Mutations in an antibody Fv modeled against a bacterial DUF1737 domain-containing protein

The target was a DUF1737 domain-containing protein from bacteria.

Target sequence: MSTRVSFATIQTTLPGGDEDHYRLSQKVAERDQQLHDYGRHGYRLANTVTVAGTEFVTVIDTLTKEDD

Starting Fv, numbered sequentially along each chain: VH: EVQLLESGGGLVQPGGSLRLTCATSGFISSDDILSWVRQAPGKGLEWVSSYSGSGGFTYYADSVKGRFTISRDNSKSTLSLHMNSLRAEDSALYFCAKSEKDEGYDPLTSSWGQGTLVTVSS VL: DIQMTQSPSTLSASVGDRVTITCRASQSKYPIVAWYQQKPGKAPKLLIYTINKLHSGVPSRFSGSGSGTEFTLTISSLQPDDFATYYCQHKFAATYTFGQGTKVEIK

Structure prediction before any mutation:
Amino acid sequence: MSTRVSFATIQTTLPGGDEDHYRLSQKVAERDQQLHDYGRHGYRLANTVTVAGTEFVTVIDTLTKEDD
Amino acid sequence: EVQLLESGGGLVQPGGSLRLTCATSGFISSDDILSWVRQAPGKGLEWVSSYSGSGGFTYYADSVKGRFTISRDNSKSTLSLHMNSLRAEDSALYFCAKSEKDEGYDPLTSSWGQGTLVTVSS
Amino acid sequence: DIQMTQSPSTLSASVGDRVTITCRASQSKYPIVAWYQQKPGKAPKLLIYTINKLHSGVPSRFSGSGSGTEFTLTISSLQPDDFATYYCQHKFAATYTFGQGTKVEIK
Repeated sequence: MSTRVSFATIQTTLPGGDEDHYRLSQKVAERDQQLHDYGRHGYRLANTVTVAGTEFVTVIDTLTKEDD
Repeated sequence: EVQLLESGGGLVQPGGSLRLTCATSGFISSDDILSWVRQAPGKGLEWVSSYSGSGGFTYYADSVKGRFTISRDNSKSTLSLHMNSLRAEDSALYFCAKSEKDEGYDPLTSSWGQGTLVTVSS
Repeated sequence: DIQMTQSPSTLSASVGDRVTITCRASQSKYPIVAWYQQKPGKAPKLLIYTINKLHSGVPSRFSGSGSGTEFTLTISSLQPDDFATYYCQHKFAATYTFGQGTKVEIK
């Protein structure tokens, strides 16, 4: 039978400097919570890419879920 | 300009139920977080529940978990709070609030309604 | 979860005074802290988000600071419009915790 796939995206902006380590830690922890929430709903992390900017690193997670 | 308007408050007996509704106007992103925050007479602010738009996930304060259910109807641009098994300590002005992200994706809660009053008394 | 404890509960001040309100987190986890102003019968108004970022339209006499478990809101020169109740708030993802509030009253 055909398998349908749902996609979701998590975008996280991480500050690039050491002076922002509390904010970096918060952003990482919040990303972890989002991954956990999606995981409880049947999603799996398929790929992560990073995009380096001048002041931030953007992390883009692509998640997939096989639907019934 | 986003506007939030709460309704559905009223007088109810302990153990009763109410449904609060927050009508939203203006643009609401699927990434926004919609929340209910309450304030008992003469008391401080207390977060009650949130709805995360991007995943449809729901979150509750321990004081209301199992009794309240938050939901959103995107087609009608409404956020709802179904309150069951109401207690005297649930008496409060209930605000609807919206969080968004700035250019650095930092969250901020800048939009609030004026509130709807719930009174639980026998 | 993290509890936020504000001090003082009530503060009497005169126009022109420098006012400092303190909020202490129960844990040193990396909280996102915001500050709100509320006047009687009105909805809260966002002043400061992410510890020290001034929200659009908020006067520059308001500032925020802090790290670890201790955070402050400062009003450099109190104005008549600033007599209100102030709340700190911790946010993690979609969950929130408010401090008990600090009422700033006219002396």

All complexes were computer models, and the binding outcomes drawn from them were predicted rather than measured.

Design 1. Heavy Phe57Trp, heavy Tyr105Phe and light Lys53Asn were introduced into the starting Fv. Heavy Phe57, in CDR-H2, had rested against target Asp37, Tyr38 and His41. Heavy Tyr105, in CDR-H3, had contacted target Gln11 and Thr13 and hydrogen-bonded to Gln11 and, through its backbone, Lys27. Light Lys53, in CDR-L2, had been near the similarly charged target Arg23. Predicted binding was weaker, and the parent sequence was kept. The variant could not be placed reliably on the target. Removing a charge repulsion should help in principle, so the bulkier tryptophan or the lost tyrosine hydroxyl may have outweighed any gain.

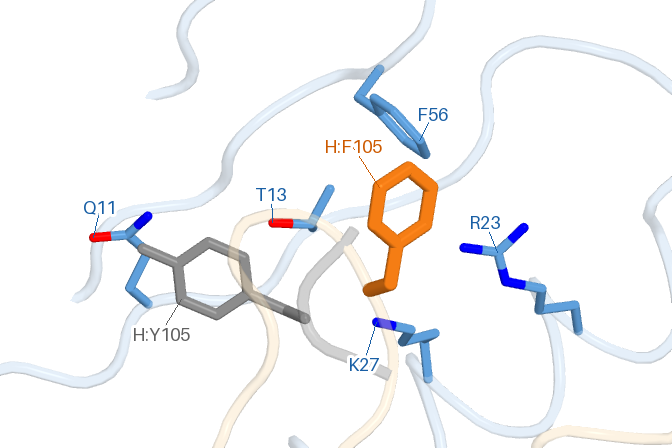
Heavy Tyr105Phe laid onto the parent's pose near target Gln11, Thr13, Arg23, Lys27 and Phe56, with the old side chain gray, the new one orange and target residues blue. Dashes in these pictures mark polar contacts in a single prediction; the text follows the consensus of the predictions, so the two can differ.

Design 2. Heavy Ser54Asn, Gly104Val and Tyr105Asn were combined. The backbone of Ser54, in CDR-H2, had hydrogen-bonded to target Tyr38. In CDR-H3, the backbones of Gly104 and Tyr105 had bonded to target Lys27, with the tyrosine also engaging Gln11 and Thr13. Predicted binding was stronger, and this became the parent sequence. Heavy Asn54 hydrogen-bonded to target Tyr38, heavy Val104 met target Phe56, and heavy Asn105 retained the Thr13 and Lys27 contacts. Light Pro31 also reached target Tyr22. Valine plausibly supplied nonpolar surface that glycine lacked, although no single mutation could be credited.

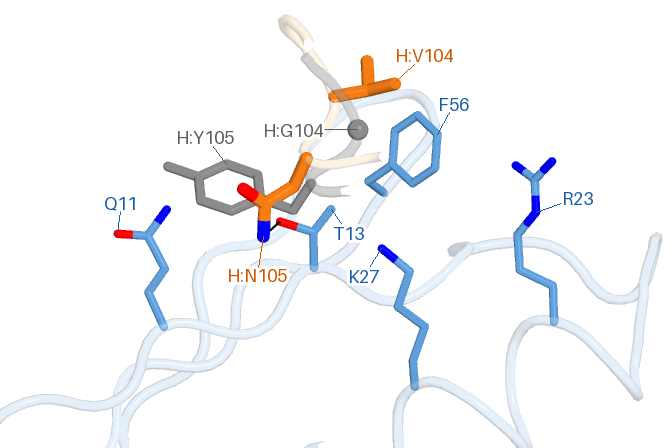
Heavy Tyr105Asn and Gly104Val with target Gln11, Thr13, Arg23, Lys27 and Phe56.

Design 3. Light Phe92Leu altered a CDR-L3 residue that had lain along the target helix at Gln26, Ala29 and Glu30. Predicted binding was essentially unchanged, so the parent sequence stood. Leucine covered target Ala29, Glu30 and Gln33, and light Ile51 gained contact with target Tyr22. A sizable hydrophobic side chain apparently sufficed here, with or without a ring.

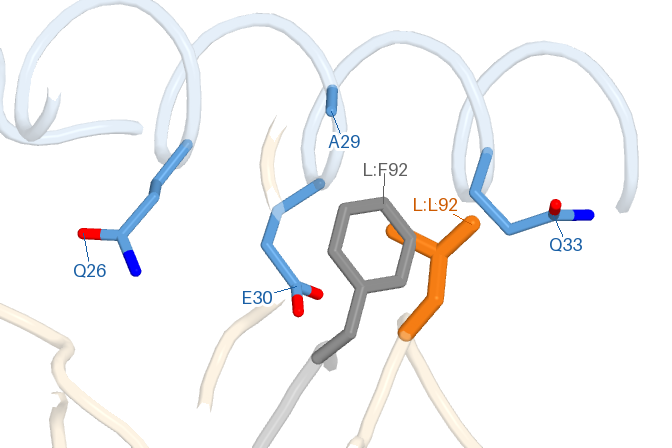
Light Phe92Leu with target Gln26, Ala29, Glu30 and Gln33.

Design 4. Heavy Phe57Tyr and Tyr59Phe added a hydroxyl to one CDR-H2 ring and removed it from another. Phe57 had contacted target Asp37, Tyr38 and His41, while Tyr59 had hydrogen-bonded to Asp37. Predicted binding was much weaker, and both mutations were discarded. No dependable arrangement of the complex emerged. Losing the bond to the aspartate was a likely cause, but the added hydroxyl could also have interfered.

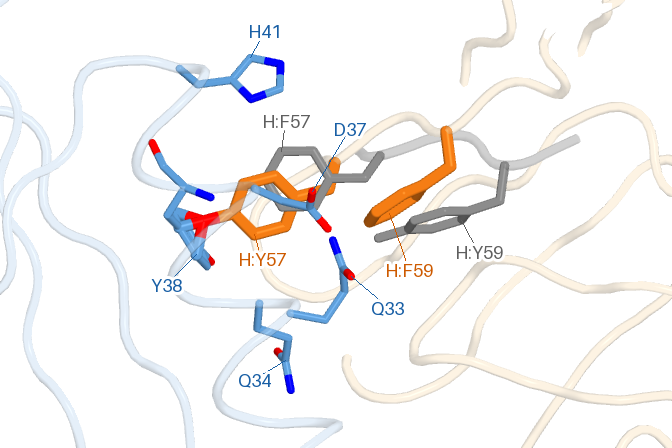
Heavy Phe57Tyr and Tyr59Phe with target Gln33, Gln34, Asp37, Tyr38 and His41.

Design 5. Heavy Phe57Ile was paired with heavy Asp106Ile. The first replaced the ring beside target Asp37, Tyr38 and His41, and the second replaced a CDR-H3 carboxylate that had formed salt bridges with target Arg23 and Lys27. The pair gave far weaker predicted binding and was not retained. The Fv's position on the target became uncertain. Isoleucine can neither balance positive charges nor present a flat aromatic face, and either shortcoming might have been responsible.

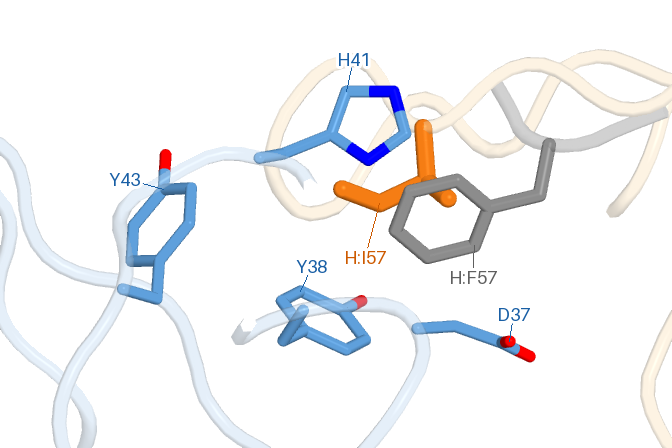
Heavy Phe57Ile with target Asp37, Tyr38, His41 and Tyr43.

Design 6. Heavy Tyr59Phe was made alone, at the residue that had hydrogen-bonded to target Asp37. Predicted binding was again much weaker, and tyrosine was kept. The model gave no trustworthy placement. Because only a hydroxyl had been removed, the result suggested that its bond to the carboxylate was an important anchor. This loss alone could also have explained design 4.

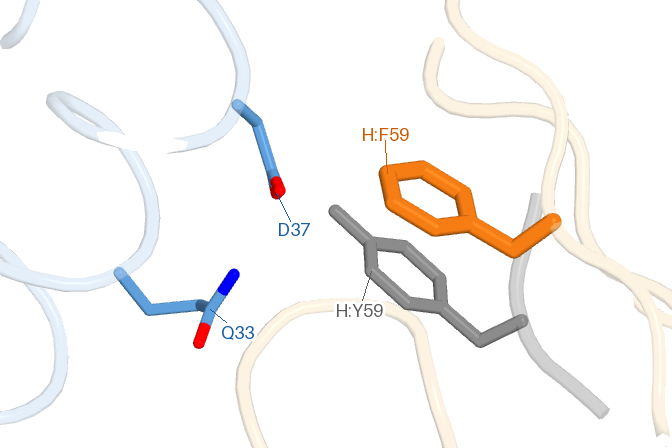
Heavy Tyr59Phe with target Gln33 and Asp37.

Design 7. Heavy Asn105Ser was combined with light Ile32Thr. Heavy Asn105 had touched target Thr13 and bonded through its backbone to Lys27. Light Ile32, in CDR-L1, had leaned against target Gln26 and made a backbone hydrogen bond to it. The parent sequence was retained because predicted binding was far weaker. The complex was too uncertain for contacts to be assigned. Both replacements were smaller and may have left gaps, with threonine also giving up hydrophobic surface.

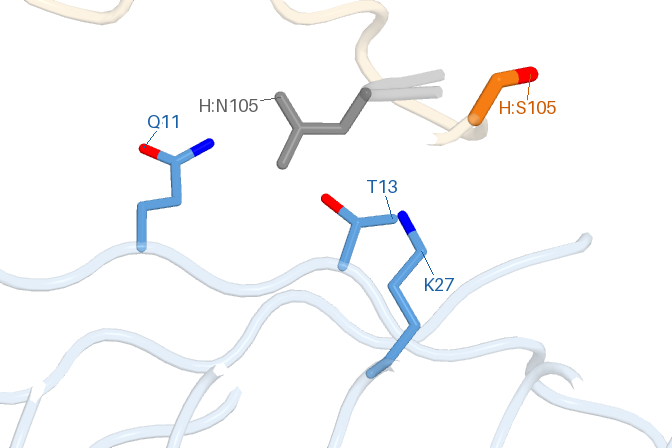
Heavy Asn105Ser laid onto the parent's pose near target Gln11, Thr13 and Lys27.

Design 8. Heavy Asn105Val changed only the residue beside target Thr13 and Lys27. Weaker binding was predicted, and asparagine stayed. The variant again lacked a reliable binding geometry. Valine has no polar side-chain group and branches close to the backbone, so it may have suited this polar patch poorly or distorted the loop.

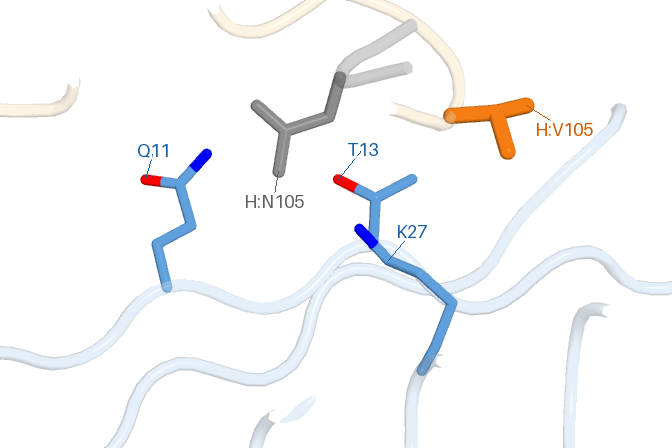
Heavy Asn105Val with target Gln11, Thr13 and Lys27.

Design 9. Light Ala93Phe enlarged a CDR-L3 residue whose backbone had hydrogen-bonded to target Glu30. Predicted binding was stronger, and the mutation joined the parent sequence. Phenylalanine preserved the backbone bond and laid its ring against target Glu30 and Gln34. It probably covered helix surface beyond alanine's reach, since even glutamate and glutamine offer nonpolar methylene groups for a ring to rest on.

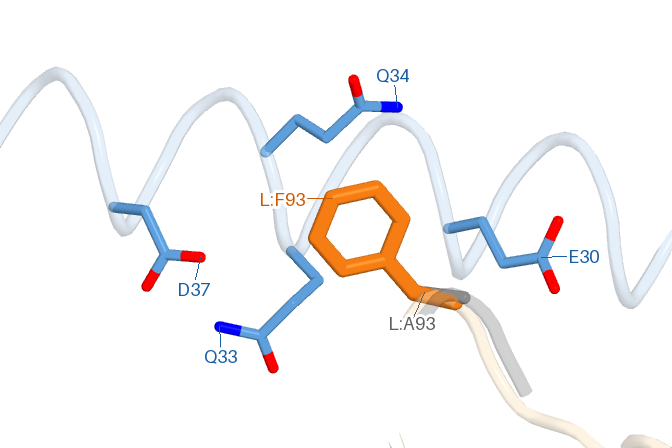
Light Ala93Phe with target Glu30, Gln33, Gln34 and Asp37.

Design 10. Heavy Ser52His changed a CDR-H2 residue that had made no persistent contact with the target. This design had stronger predicted binding and became the parent sequence. Histidine made no lasting contact either. Elsewhere, light Phe93 gained target Gln33 and Asp37, light Ile32 lost target Arg23, and light Ile32 and Lys91 lost backbone bonds to target Gln26. The effect may have been an indirect shift in how the Fv sat, but the contacts did not clearly explain it.

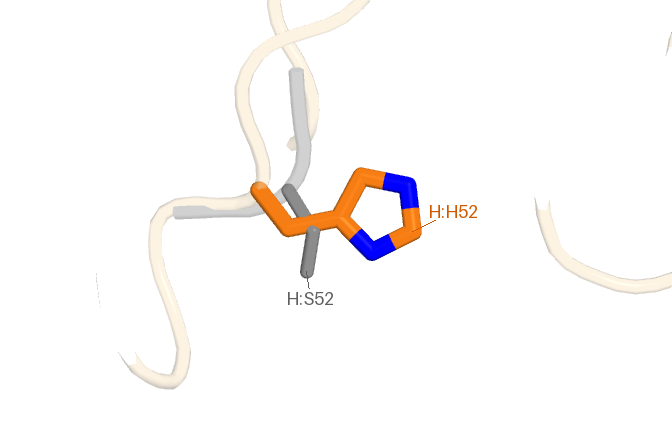
Heavy Ser52His, with no target residue close enough to be drawn.

Design 11. Light Ile51Val and Lys91Arg were made together. Ile51, in CDR-L2, had not consistently touched the target, and Lys91, in CDR-L3, had only grazed target Glu30. Predicted binding was stronger, and both were carried forward. Light Val51 stayed off the interface, whereas light Arg91 formed a salt bridge with target Glu30. Light Phe93 regained side-chain contact with that glutamate and lost target Asp37. Arginine's longer reach and broad charged group offered a plausible explanation, although it was not tested alone.

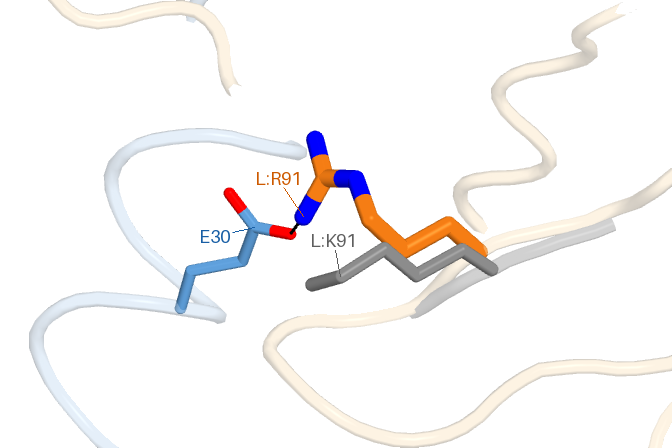
Light Lys91Arg with target Glu30.

Design 12. Light Arg91Ile and Phe92Gly replaced the salt-bridge partner of target Glu30 and the ring over target Ala29, Glu30 and Gln33. Much weaker predicted binding left the parent sequence in place. Neither new residue maintained contact with the target. Light Phe93 also lost its backbone bond to target Glu30, and light Tyr30 lost target Ser25. Removing both charge and bulk probably loosened the hold of CDR-L3 on the helix.

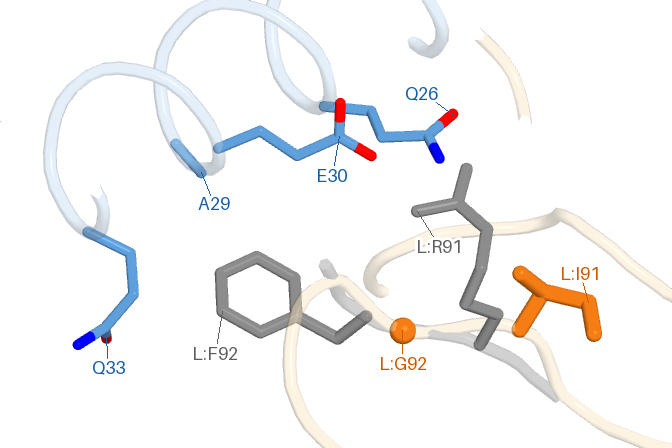
Light Phe92Gly and Arg91Ile with target Gln26, Ala29, Glu30 and Gln33.

Design 13. Heavy His52Gln accompanied light Phe92His. Heavy His52 had just brushed target Gln34, and light Phe92 had covered target Ala29, Glu30 and Gln33. Predicted binding was far weaker, and neither mutation was adopted. Heavy Gln52 made only glancing contact with target Gln34 and Tyr38. Light His92 touched and hydrogen-bonded to target Gln33 but left Ala29 and Glu30. Heavy Asn105 and light Pro31 gained backbone bonds to target Lys27 and Gln26, respectively, while heavy Asn54 and Gly55 lost their bonds to the target's Thr9 and Tyr38 region. The new polar contacts apparently did not compensate for reduced hydrophobic coverage and a disturbed CDR-H2.

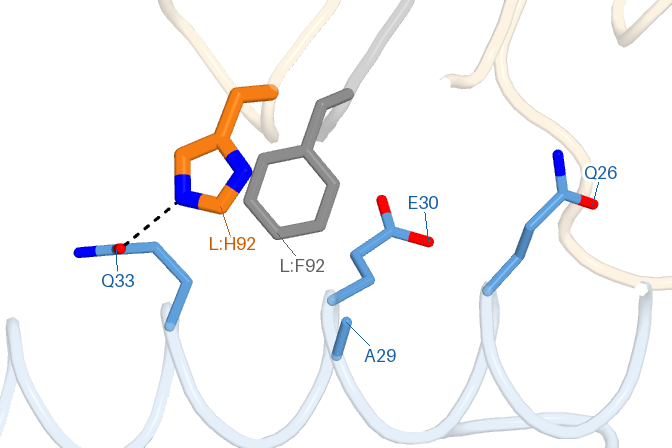
Light Phe92His with target Gln26, Ala29, Glu30 and Gln33.

Design 14. Heavy Pro107Leu was combined with light Tyr30Gln. The CDR-H3 proline had made no regular target contact, while the CDR-L1 tyrosine had spanned target Ser25, Gln26 and Ala29. Predicted binding was weaker, so the parent sequence was unchanged. Heavy Leu107 remained out of contact, and light Gln30 reached only target Ser25 and Gln26. Heavy Val104 lost target Thr13, and light Phe92 lost target Glu30. The narrower glutamine may have covered the helix less well, or removing proline may have relaxed CDR-H3.

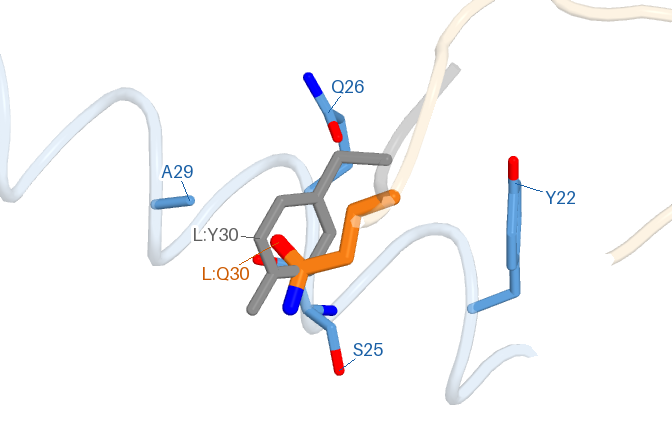
Light Tyr30Gln with target Tyr22, Ser25, Gln26 and Ala29.

Design 15. Heavy Ile33Val, in CDR-H1, and heavy Glu103Pro, in CDR-H3, were combined with light Tyr30Gln. Only the tyrosine had consistently touched the target, at Ser25, Gln26 and Ala29. The combination was set aside, with much weaker predicted binding. The new heavy residues stayed off the target, and light Gln30 contacted target Tyr22 instead. Heavy Asn105 gained a backbone bond to target Lys27, but heavy Val104, light Pro31 and light Phe92 lost target Thr13, Tyr22 and Gln33, respectively. The larger drop than in design 14 might have reflected altered heavy-chain loop shapes, particularly from the new proline.

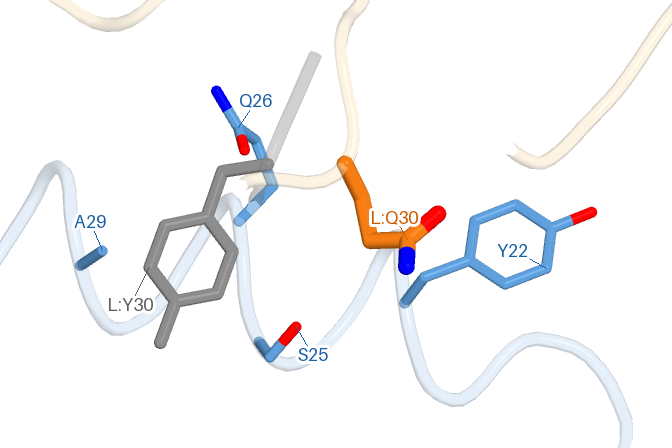
Light Tyr30Gln with target Tyr22, Ser25, Gln26 and Ala29.

Design 16. Light Pro31Thr replaced a CDR-L1 residue that had rested on target Tyr22 and bonded to it through the backbone. Predicted binding was about the same, and proline was kept. Threonine only skimmed target Gln26. The lost Tyr22 contacts therefore seemed to contribute little.

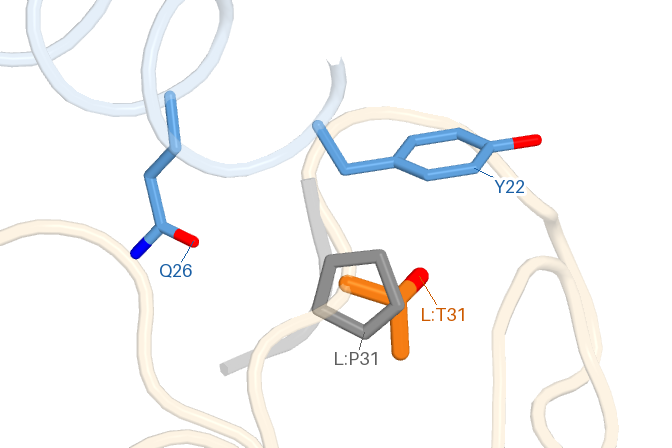
Light Pro31Thr with target Tyr22 and Gln26.

Design 17. Heavy Asn54Ser, heavy Phe57Trp and light Ser28Phe were introduced together. Heavy Asn54 had lain against target Tyr38 and hydrogen-bonded to it and to the Thr9 backbone. Heavy Phe57 had contacted target Asp37, Tyr38 and His41, and light Ser28, in CDR-L1, had lightly touched target Tyr22. Far weaker binding was predicted, and the parent sequence remained. Heavy Trp57 kept the phenylalanine's partners, and light Phe28 settled against target Tyr22. Heavy Ser54, however, scarcely reached target Tyr38, and heavy Gly55 lost its backbone bond to that residue. Loss of these CDR-H2 hydrogen bonds was a likely cause, whether from the shorter serine or crowding by tryptophan.

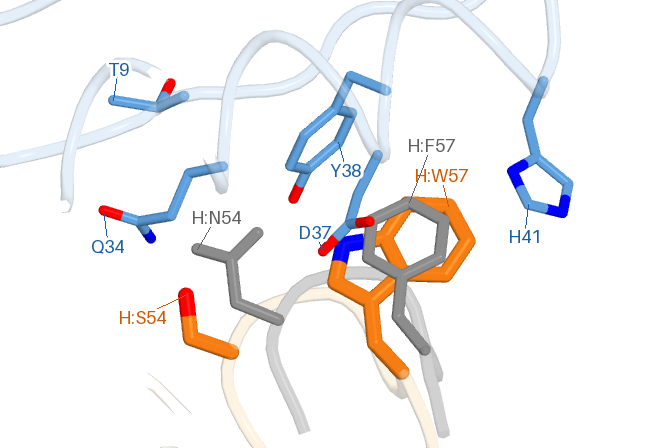
Heavy Phe57Trp and Asn54Ser with target Thr9, Gln34, Asp37, Tyr38 and His41.

Design 18. Light His55Tyr changed a CDR-L2 residue outside the contact surface. There was no appreciable change in predicted binding, and histidine was retained. Tyrosine likewise stayed clear of the target, consistent with a peripheral position, although light Phe92 lost contact with target Gln33.

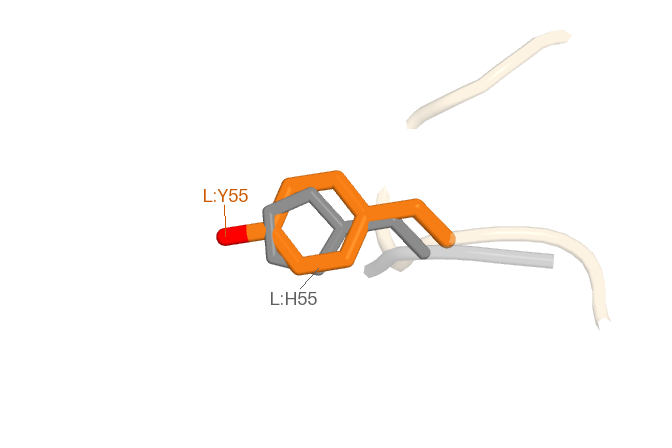
Light His55Tyr, with no target residue near enough to be drawn.

Design 11 was the best overall, with a confidently modeled interface and much stronger predicted binding than the starting Fv. It carried heavy Ser52His, Ser54Asn, Gly104Val and Tyr105Asn, together with light Ile51Val, Lys91Arg and Ala93Phe.

Final sequence: VH: EVQLLESGGGLVQPGGSLRLTCATSGFISSDDILSWVRQAPGKGLEWVSSYHGNGGFTYYADSVKGRFTISRDNSKSTLSLHMNSLRAEDSALYFCAKSEKDEVNDPLTSSWGQGTLVTVSS VL: DIQMTQSPSTLSASVGDRVTITCRASQSKYPIVAWYQQKPGKAPKLLIYTVNKLHSGVPSRFSGSGSGTEFTLTISSLQPDDFATYYCQHRFFATYTFGQGTKVEIK

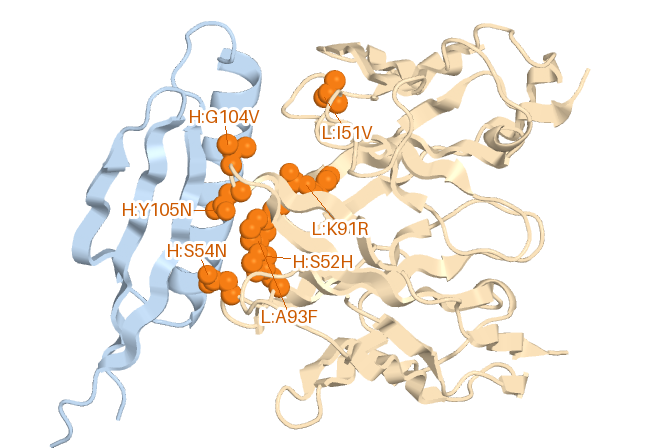
The whole final complex, with the target pale blue, the Fv pale orange and side chains that differ from the start as orange spheres.

On the heavy chain, the predictions favored a hydrogen-bond donor facing target Asp37, with the hydroxyl of Tyr59 the clearest single requirement. The best design also used heavy Asn54 to bond to target Thr9 and Tyr38, heavy Phe57 against target Asp37, Tyr38 and His41, and heavy Asp106 opposite target Arg23 and Lys27. Nonpolar heavy Val104 covered target Thr13 and Phe56, while polar heavy Asn105 bonded to the target Gln11 backbone. Histidine was preferred to serine at heavy 52 for reasons that remained unclear.

On the light chain, the predictions favored a positive charge facing target Glu30, supplied by Arg91, and broad side chains along the target helix from Ser25 to Gln34. These were tyrosine at 30, phenylalanine or leucine at 92, and phenylalanine at 93. Light 31 and 55 tolerated the replacements tried.

The mutations most clearly disfavored were heavy Tyr59Phe and Asn105Val. Evidence from combined mutations also argued, less firmly, against replacing heavy Phe57, shortening heavy Asn54, removing either salt-bridging charge, or putting smaller or more polar residues at light 30, 32 and 92.